The target is a MoaD/ThiS family protein from Nesterenkonia, possibly one domain of it: MGAVTVRLYAAAAEAAGTHQLSVELSSSPMALQQLLTELNETASVGRAPVADAGRVPSLERVCAQSSFLINGTRAPVSRGQVTIGDVVDVLPPFAGG

The starting design is a 91-residue minibinder: MDPYLRRLLRRLSARVIEVAAENGYSPEAQRRWAGLFAADFVRKARRAASVRDRAEYVRRWAYDQLQAVILLIRAGDPEEILREAERKARQ

This is the structural model for those sequences.
Amino acid sequence: MGAVTVRLYAAAAEAAGTHQLSVELSSSPMALQQLLTELNETASVGRAPVADAGRVPSLERVCAQSSFLINGTRAPVSRGQVTIGDVVDVLPPFAGG
Amino acid sequence: MDPYLRRLLRRLSARVIEVAAENGYSPEAQRRWAGLFAADFVRKARRAASVRDRAEYVRRWAYDQLQAVILLIRAGDPEEILREAERKARQ
């Protein structure tokens, strides 16, 4: 069973209730967009402690505005791919917007 | 803003500048990165005004956000990444 490690920061960590998740890949390589869909499903199953929708935006909303690194290199959601053993960093946007 | 949070902001902004310098950003780009971080910090502190133990909450967030900024600074094409960060910071 192969997985990707997803590290979450600041607003993304608040939304997910954790700073790290392991996401099992159903196929390798997997599109980054699909990984994010599965990440959001995994966070929901985990019963994240941040259930206050009025105070903390959902992980899905945060990810839509975030930047992503795959093994330290910036990857656009439209073209990014992950493989087993990769590390993905979810870097939320600056609050100025 | 709480004097403690002002000192923390100053310290962490200096760290942003240091990391940007280490990664080849011009002095102007270094200040732009620090400006993005500072605006983010101030907004977070303001939105946290009613949080119990506000200083601790903002401090924990700030170190976490600093780590995210450092990762972006290290991630690749310096000017393109900074411009994208600035674009996303605008509404």

The site spans the target's strand residues Tyr9, Leu69 and Leu91, the neighboring Ala10, the charged Glu14 and Arg74, and the tail from Pro92 to Gly97, which includes Phe94. The binder meets it with helices 2, 3 and 4. Below, residues belong to the binder unless marked as the target's. Every structure and binding outcome here is computed, and nothing was measured.

Round 1. The p.Arg43Met + p.Leu71Thr + p.Glu84Lys + p.Arg90His variant is predicted to bind far less tightly than the starting design. It has no reliable pose, so only the old contacts offer clues. Leu71 covers target Tyr9 and Leu91, which the smaller, polar threonine may do poorly. Lys84 also puts a positive charge where glutamate paired with target Arg74.

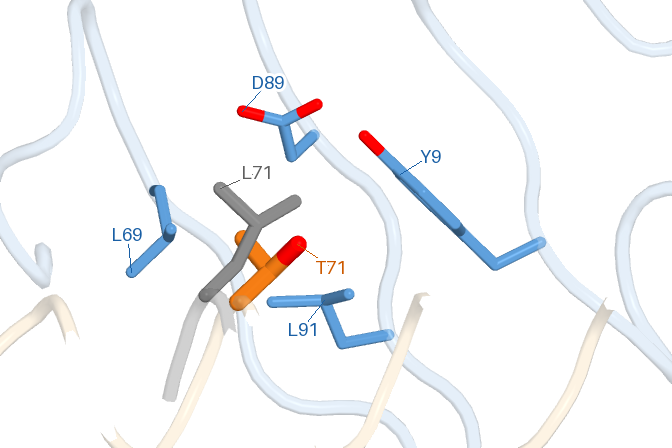
Close-up of p.Leu71Thr with target Tyr9, Leu69, Asp89 and Leu91, showing the old side chain in gray, the new one in orange and target residues in blue. Only one of the repeated predictions is pictured each time, with dashes for its possible hydrogen bonds; the text counts only contacts that most of the models share.

Round 2. Flagging p.Ala39Leu + p.Tyr57Arg + p.Gln65His + p.Gln91Arg: probably looser than the starting design, by prediction. Position 57 gives up its hydrogen bond to target Glu14 for a salt bridge with target Asp52, while His65 rests on target Ala10 as glutamine did. Leaving Glu14 may be costly, but the contacts give no clear cause.

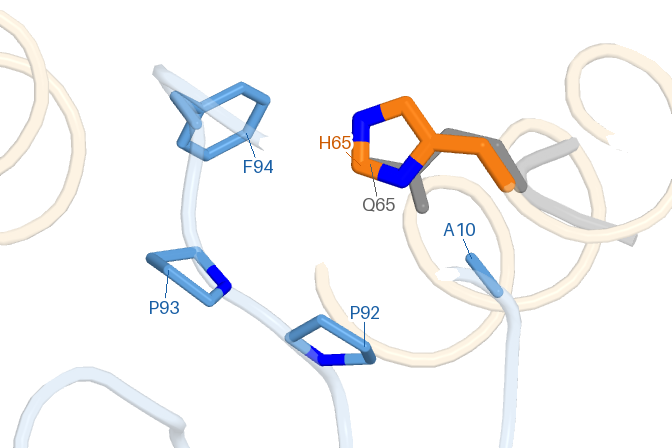
Close-up of p.Gln65His with target Ala10, Pro92, Pro93 and Phe94.

Round 3. p.Lys44Arg + p.Asp64Glu + p.Leu71Asn + p.Gln91Arg seems to diminish predicted affinity. Arg44 preserves the salt bridge to target Glu14, and Glu64 keeps the hydrogen bonds to target Ala10 and His19. However, neither Glu64 nor Asn71 packs against target Tyr9 as its predecessor did. Asn71 hydrogen-bonds to it instead, perhaps a poor exchange for covering the ring.

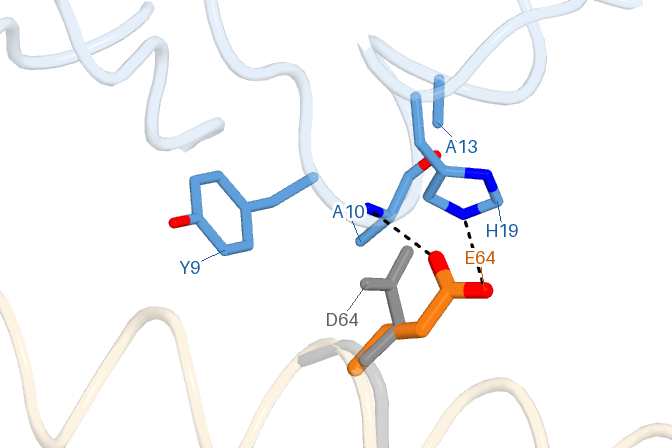
Close-up of p.Asp64Glu with target Tyr9, Ala10, Ala13 and His19.

Round 4. The p.Arg54Pro + p.Asp64Ser + p.Gln67Arg variant is predicted to bind more tightly than the starting design. Ser64 retains only the hydrogen bond to the backbone of target Ala10, possibly sparing the cost of burying a carboxylate. Arg67 lies against target Tyr9, where its long, cationic side chain may suit the ring better than glutamine. Pro54 makes no lasting contact. The credit cannot be divided, and all three mutations carry forward into the best design so far.

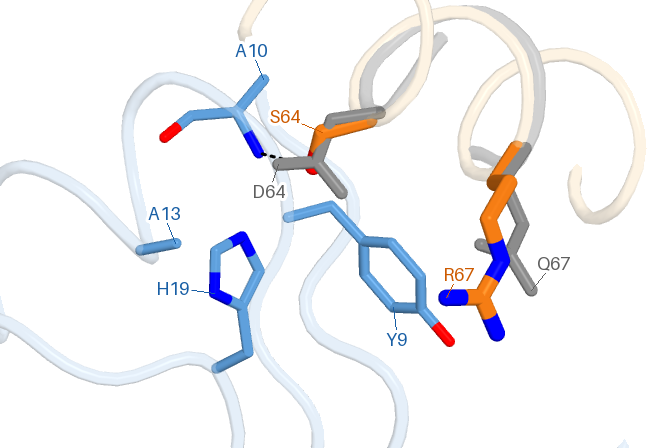
Close-up of p.Asp64Ser + p.Gln67Arg with target Tyr9, Ala10, Ala13 and His19.

Round 5. Flagging p.Lys44Glu + p.Arg67Gln + p.Ile81Val + p.Gln91Arg: probably far looser in the model than the best design so far. The charge reversal at 44 removes the salt bridge to target Glu14, and Tyr57 loses its hydrogen bond there too. Gln67 still meets target Tyr9 but lacks arginine's charge, and Val81 only grazes target Arg74, which isoleucine packed against.

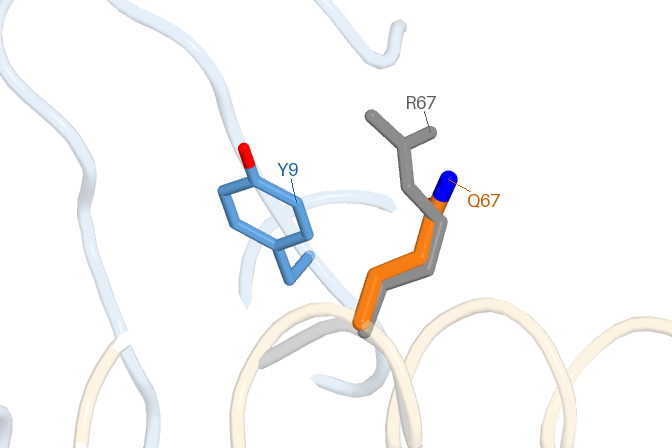
Close-up of p.Arg67Gln with target Tyr9.

Round 6. p.Asp40Glu + p.Tyr57Phe + p.Ala68Glu seems to diminish predicted affinity sharply, leaving no dependable pose. Ala68 sits against target Tyr9 and Leu91, where a larger, charged group would plausibly be hard to bury. Phe57 also lacks the hydroxyl that bonded to target Glu14, and Glu40 lengthens a side chain fitted against the target's tail.

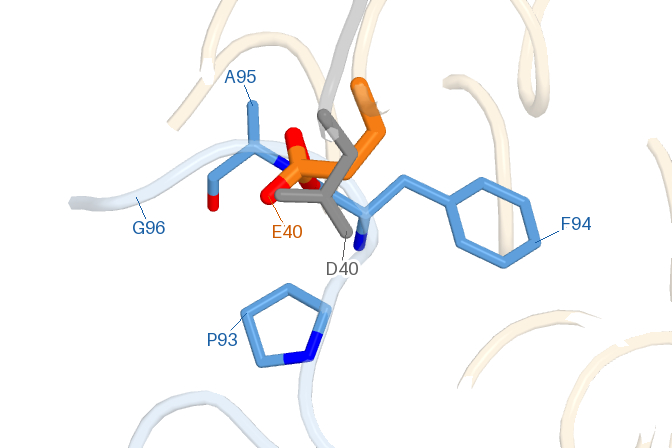
Close-up of p.Asp40Glu with target Pro93, Phe94, Ala95 and Gly96.

Round 7. The p.Lys44Met + p.Trp61Gln + p.Leu71Lys + p.Leu72Ser variant is predicted to bind far less tightly than the best design so far, with no trustworthy pose. It removes the charge facing target Glu14, the ring over target Ala10 and both leucines on target Leu91. So much lost hydrophobic surface could explain the result.

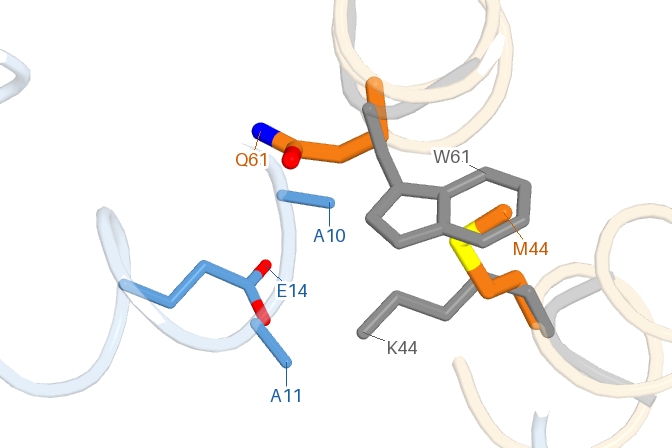
Close-up of p.Trp61Gln + p.Lys44Met, with the variant laid onto the earlier design's pose beside target Ala10, Ala11 and Glu14.

Round 8. Flagging p.Phe37Leu + p.Arg67Ser + p.Ala89Arg + p.Arg90Ala: probably much looser, as modelled. Ala89 packed against target Phe94 and shared a backbone hydrogen bond with target Gly96. Arg89 does neither, and Arg43 loses its own bond to that glycine, suggesting a looser hold on the tail. Ser67 still touches target Tyr9, with much less surface to offer.

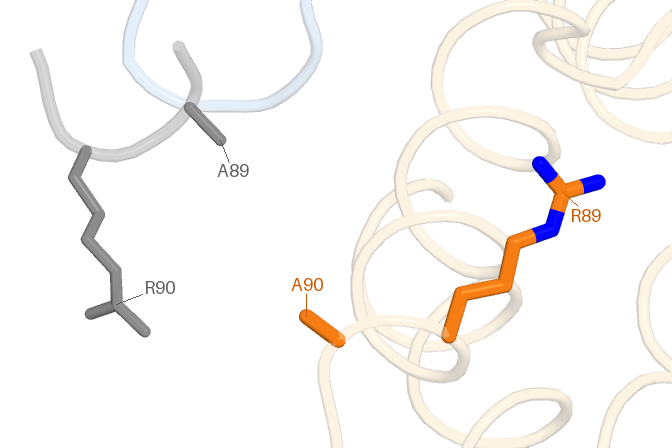
Close-up of p.Ala89Arg + p.Arg90Ala, with the old binder laid onto the new pose and no target residue near enough to draw.

Round 9. p.Leu36Trp + p.Val51Tyr + p.Ala89Met seems to diminish predicted affinity. Trp36 meets target Phe94 as leucine did, and Tyr51 only brushes the target. Met89 loses alanine's contacts with the tail, and Ile81 leaves target Arg74. The bulkier residues may fit less well around the tail.

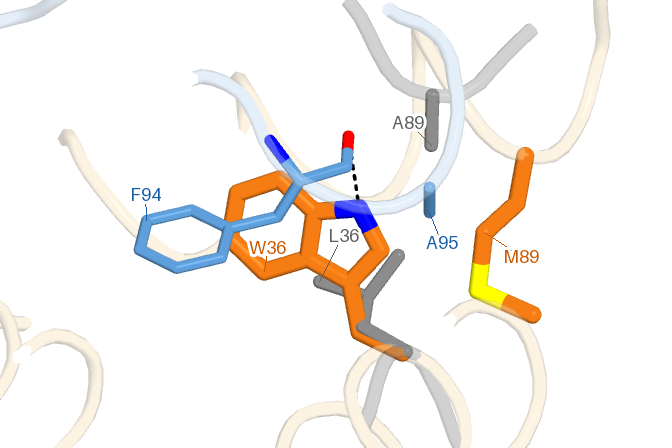
Close-up of p.Ala89Met + p.Leu36Trp, with the old binder laid onto the new pose beside target Phe94 and Ala95.

Round 10. The p.Tyr25Phe + p.Trp33Met + p.Ala49Arg + p.Ala85Gln variant is predicted to bind more tightly than the best design so far, and takes its place. Gln85 keeps alanine's packing against target Phe94 and adds a hydrogen bond to its backbone, which may help secure the tail. Flexible Met33 takes over from tryptophan against the same residue. Phe25 and Arg49 make no lasting contact. No mutation is isolated, and all four carry forward.

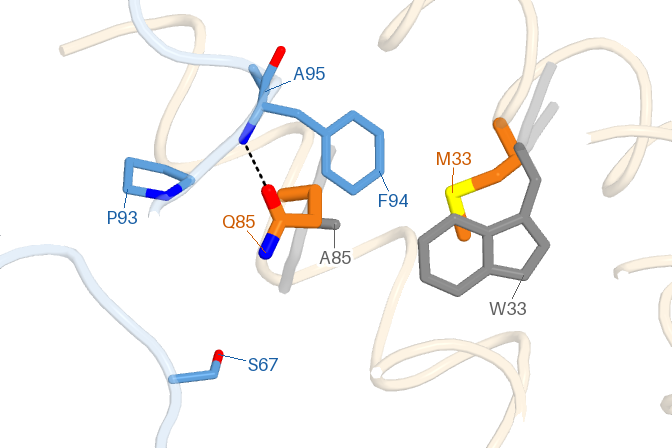
Close-up of p.Ala85Gln + p.Trp33Met with target Ser67, Pro93, Phe94 and Ala95.

Round 11. Flagging p.Met33Val + p.Arg43Tyr + p.Lys88Asn: probably indistinguishable in predicted binding from the best design so far, so it is not adopted. Val33 still reaches target Phe94, and Tyr43 drops contacts that were already faint. Asn88 gives up lysine's hydrogen bond to the backbone of target Gln65 and most of its packing on target Pro93, so these appear dispensable here.

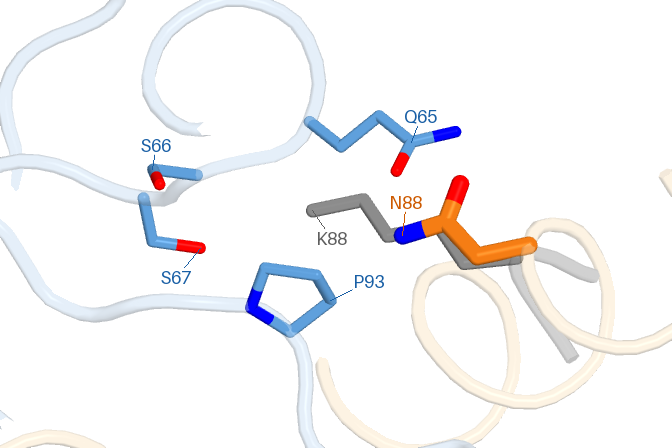
Close-up of p.Lys88Asn with target Gln65, Ser66, Ser67 and Pro93.

Round 12. p.Arg43Tyr + p.Tyr57Arg + p.Ala89Leu seems to leave predicted affinity intact and is not kept. This time Arg57 forms a salt bridge with target Glu14. Tyr43 and Leu89 add packing along the tail, so position 89 can accept some bulk. These gains may be offset as Gln85 loses its backbone bond and Arg47 nears the like-charged target Arg55.

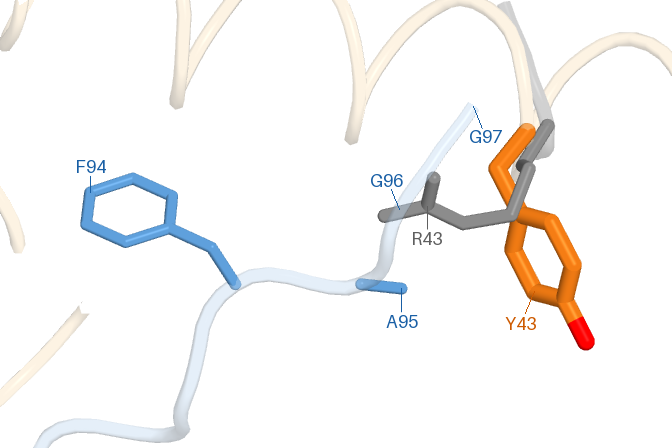
Close-up of p.Arg43Tyr with target Phe94, Ala95, Gly96 and Gly97.

Round 13. The p.Ser64Lys + p.Arg67Gln + p.Glu80Val variant is predicted to bind far less tightly than the best design so far. Lys64 loses serine's hydrogen bond to target Ala10 and only skims the surface, suggesting that a long side chain fits badly here. Gln67 again removes the charge beside target Tyr9, and Gln85 loses its bond to the tail.

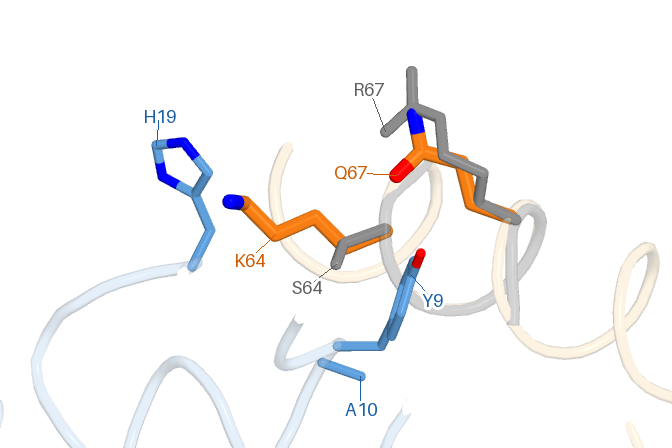
Close-up of p.Ser64Lys + p.Arg67Gln with target Tyr9, Ala10 and His19.

Round 14. Flagging p.Arg43His + p.Trp61Ile + p.Gln65Tyr: probably level with the best design so far in the model, and not carried forward. Ile61 still covers target Ala10, while Tyr65 adds packing and extends hydrogen bonding along the backbone from target Pro92 to Phe94. Lys44 loses its salt bridge, and Gln85 switches its bond to target Ser67, so gains and losses may cancel.

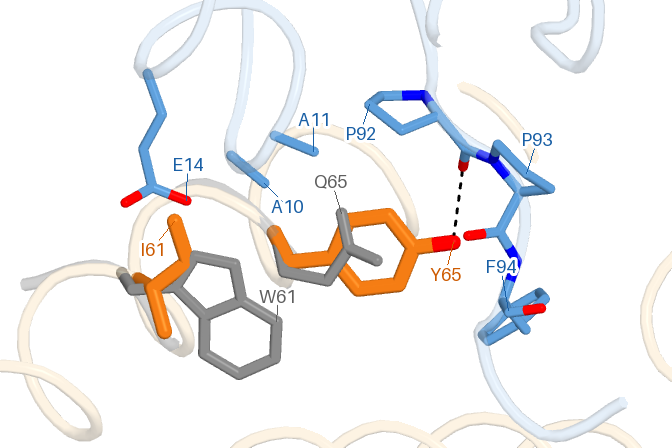
Close-up of p.Gln65Tyr + p.Trp61Ile with target Ala10, Ala11, Glu14, Pro92, Pro93 and Phe94.

Round 15. p.Trp61Val + p.Gln65Tyr + p.Leu72Glu + p.Gly76Gln seems to diminish predicted affinity severely, and no credible pose emerges. Tyr65 was just tolerated, which points toward the other mutations. Glu72 is the leading suspect because it puts a charge where leucine met target Leu91, though Val61 also offers less cover for target Ala10.

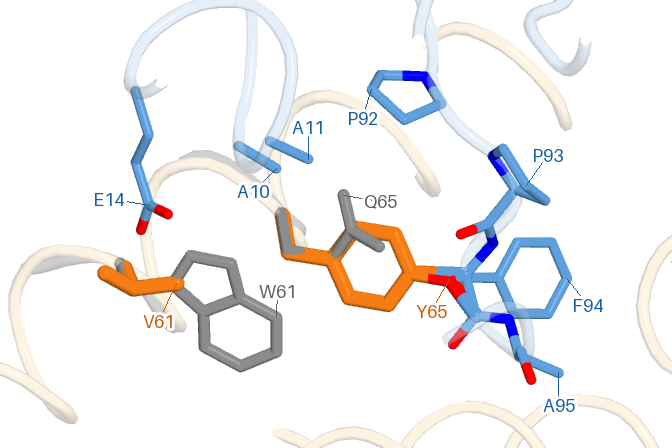
Close-up of p.Gln65Tyr + p.Trp61Val with target Ala10, Ala11, Glu14, Pro92, Pro93, Phe94 and Ala95.

Round 16. The p.Asp40Pro + p.Leu71Met + p.Leu72Val + p.Ala75Gly variant is predicted to bind about as tightly as the best design so far, which stays. Met71 holds target Tyr9 and Leu91 and reaches target Leu69, which position 75 no longer covers. Val72 meets target Leu91 and Phe94, and Pro40 shifts to target Ala95. The patch appears to accept different shapes if it stays hydrophobic and covered.

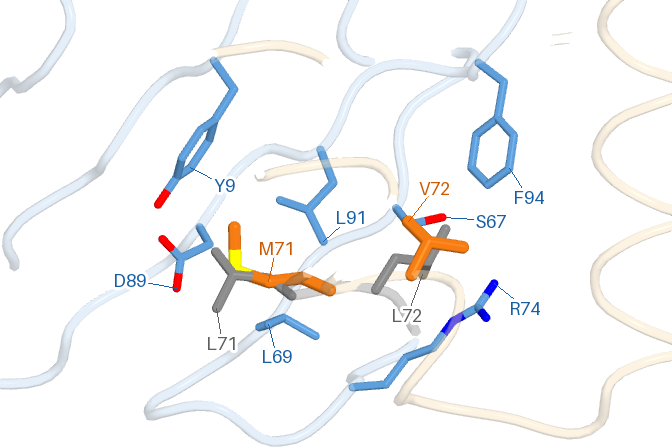
Close-up of p.Leu71Met + p.Leu72Val with target Tyr9, Ser67, Leu69, Arg74, Asp89, Leu91 and Phe94.

Round 17. Flagging p.Arg43His + p.Leu71Ala + p.Ile81Thr + p.Lys88Arg: probably looser, according to the prediction. Ala71 falls short of target Tyr9, Ala68 loses target Leu91, and Gln85 loses its backbone bond. New hydrogen bonds from Thr81 to target Arg74 and from Arg88 to the backbone of target Ser66 apparently do not make up for these losses.

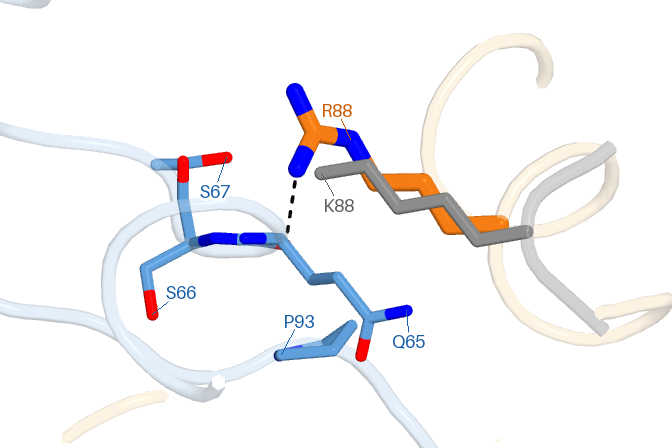
Close-up of p.Lys88Arg with target Gln65, Ser66, Ser67 and Pro93.

Round 18. p.Met33Leu + p.Leu71Val + p.Lys88Met seems to diminish predicted affinity greatly. Leu33 keeps target Phe94, but Val71 misses target Tyr9 and Ala68 again loses target Leu91. Met88 cannot form lysine's hydrogen bond, although round 11 tolerated that loss. The shortened side chain at 71 is therefore the likelier cause.

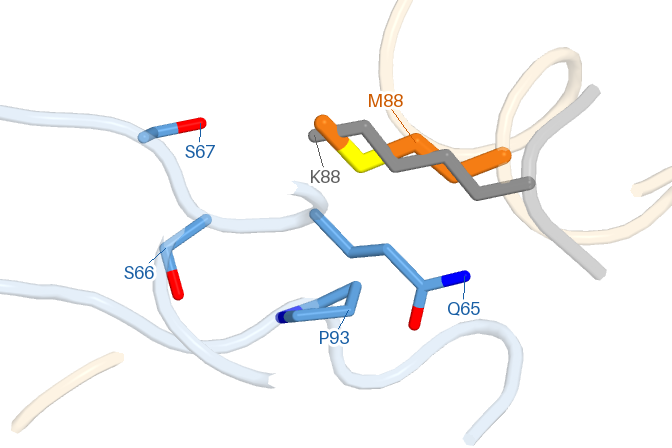
Close-up of p.Lys88Met with target Gln65, Ser66, Ser67 and Pro93.

Round 19. The p.Ser64Arg + p.Gln65Asn + p.Lys88Arg variant is predicted to bind far less tightly than the best design so far. Arg64 trades the bond to target Ala10 for bonds to target His19 and the backbone of target Leu8. Asn65 no longer bonds to target Pro93, which Arg88 also leaves. Ala68 loses target Leu91, hinting that the bulk at 64 displaces helix 3.

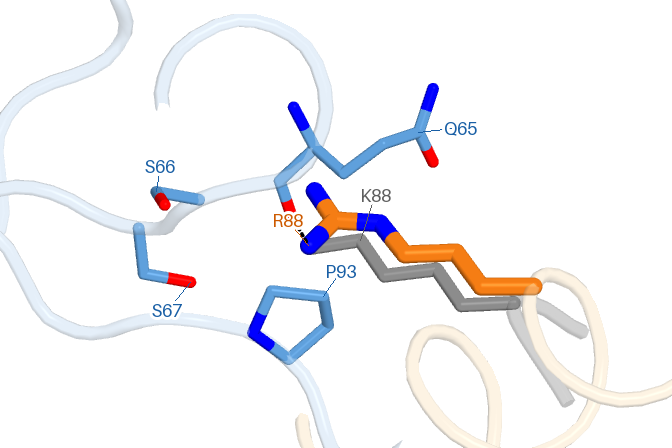
Close-up of p.Lys88Arg with target Gln65, Ser66, Ser67 and Pro93.

The best design overall comes from round 10 and carries p.Tyr25Phe + p.Trp33Met + p.Ala49Arg + p.Arg54Pro + p.Asp64Ser + p.Gln67Arg + p.Ala85Gln. It is predicted to bind far better than the start, with a confidently modelled interface.

Its sequence is: MDPYLRRLLRRLSARVIEVAAENGFSPEAQRRMAGLFAADFVRKARRARSVRDPAEYVRRWAYSQLRAVILLIRAGDPEEILREQERKARQ

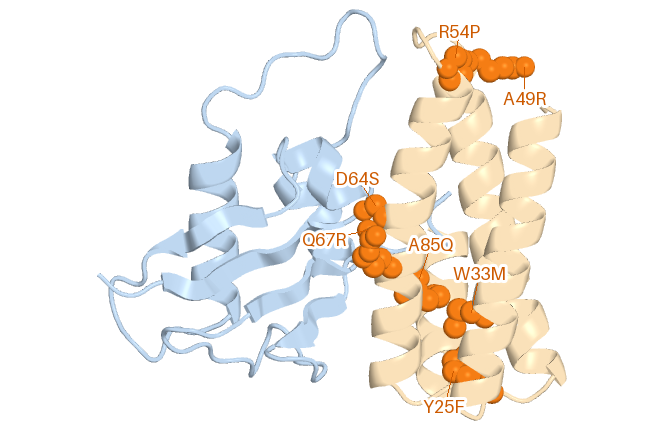
The whole final complex, with the target in pale blue, the binder in pale orange and side chains that differ from the start as orange spheres.

Because every round combined mutations, preferences at single positions remain inferences. The predictions favor a hydrophobic helix 3 face over target Tyr9, Leu69 and Leu91: a small alanine at 68, leucine or methionine at 71, and leucine or valine at 72. Beside it, they favor serine at 64, bonded to the backbone of target Ala10, and arginine at 67 against target Tyr9. Tryptophan or isoleucine at 61 covers target Ala10, and glutamine or tyrosine at 65 reaches the tail's backbone.

Around target Phe94, the predictions favor nonpolar packing from positions 33, 36 and 69, with Gln85 adding a backbone hydrogen bond. At the edges, they favor keeping Lys44 and a hydrogen-bond donor at 57 toward target Glu14, and Glu84 toward target Arg74. Position 43 is comparatively forgiving.

The changes to avoid are those seen only in variants with weaker predicted binding: short or polar residues at 71, charge at 68, polar residues at 72, long side chains at 64, loss of Arg67, and charge reversal at 44 or 84. Extra hydrogen bonds did not rescue predicted affinity when packing on target Tyr9 was lost.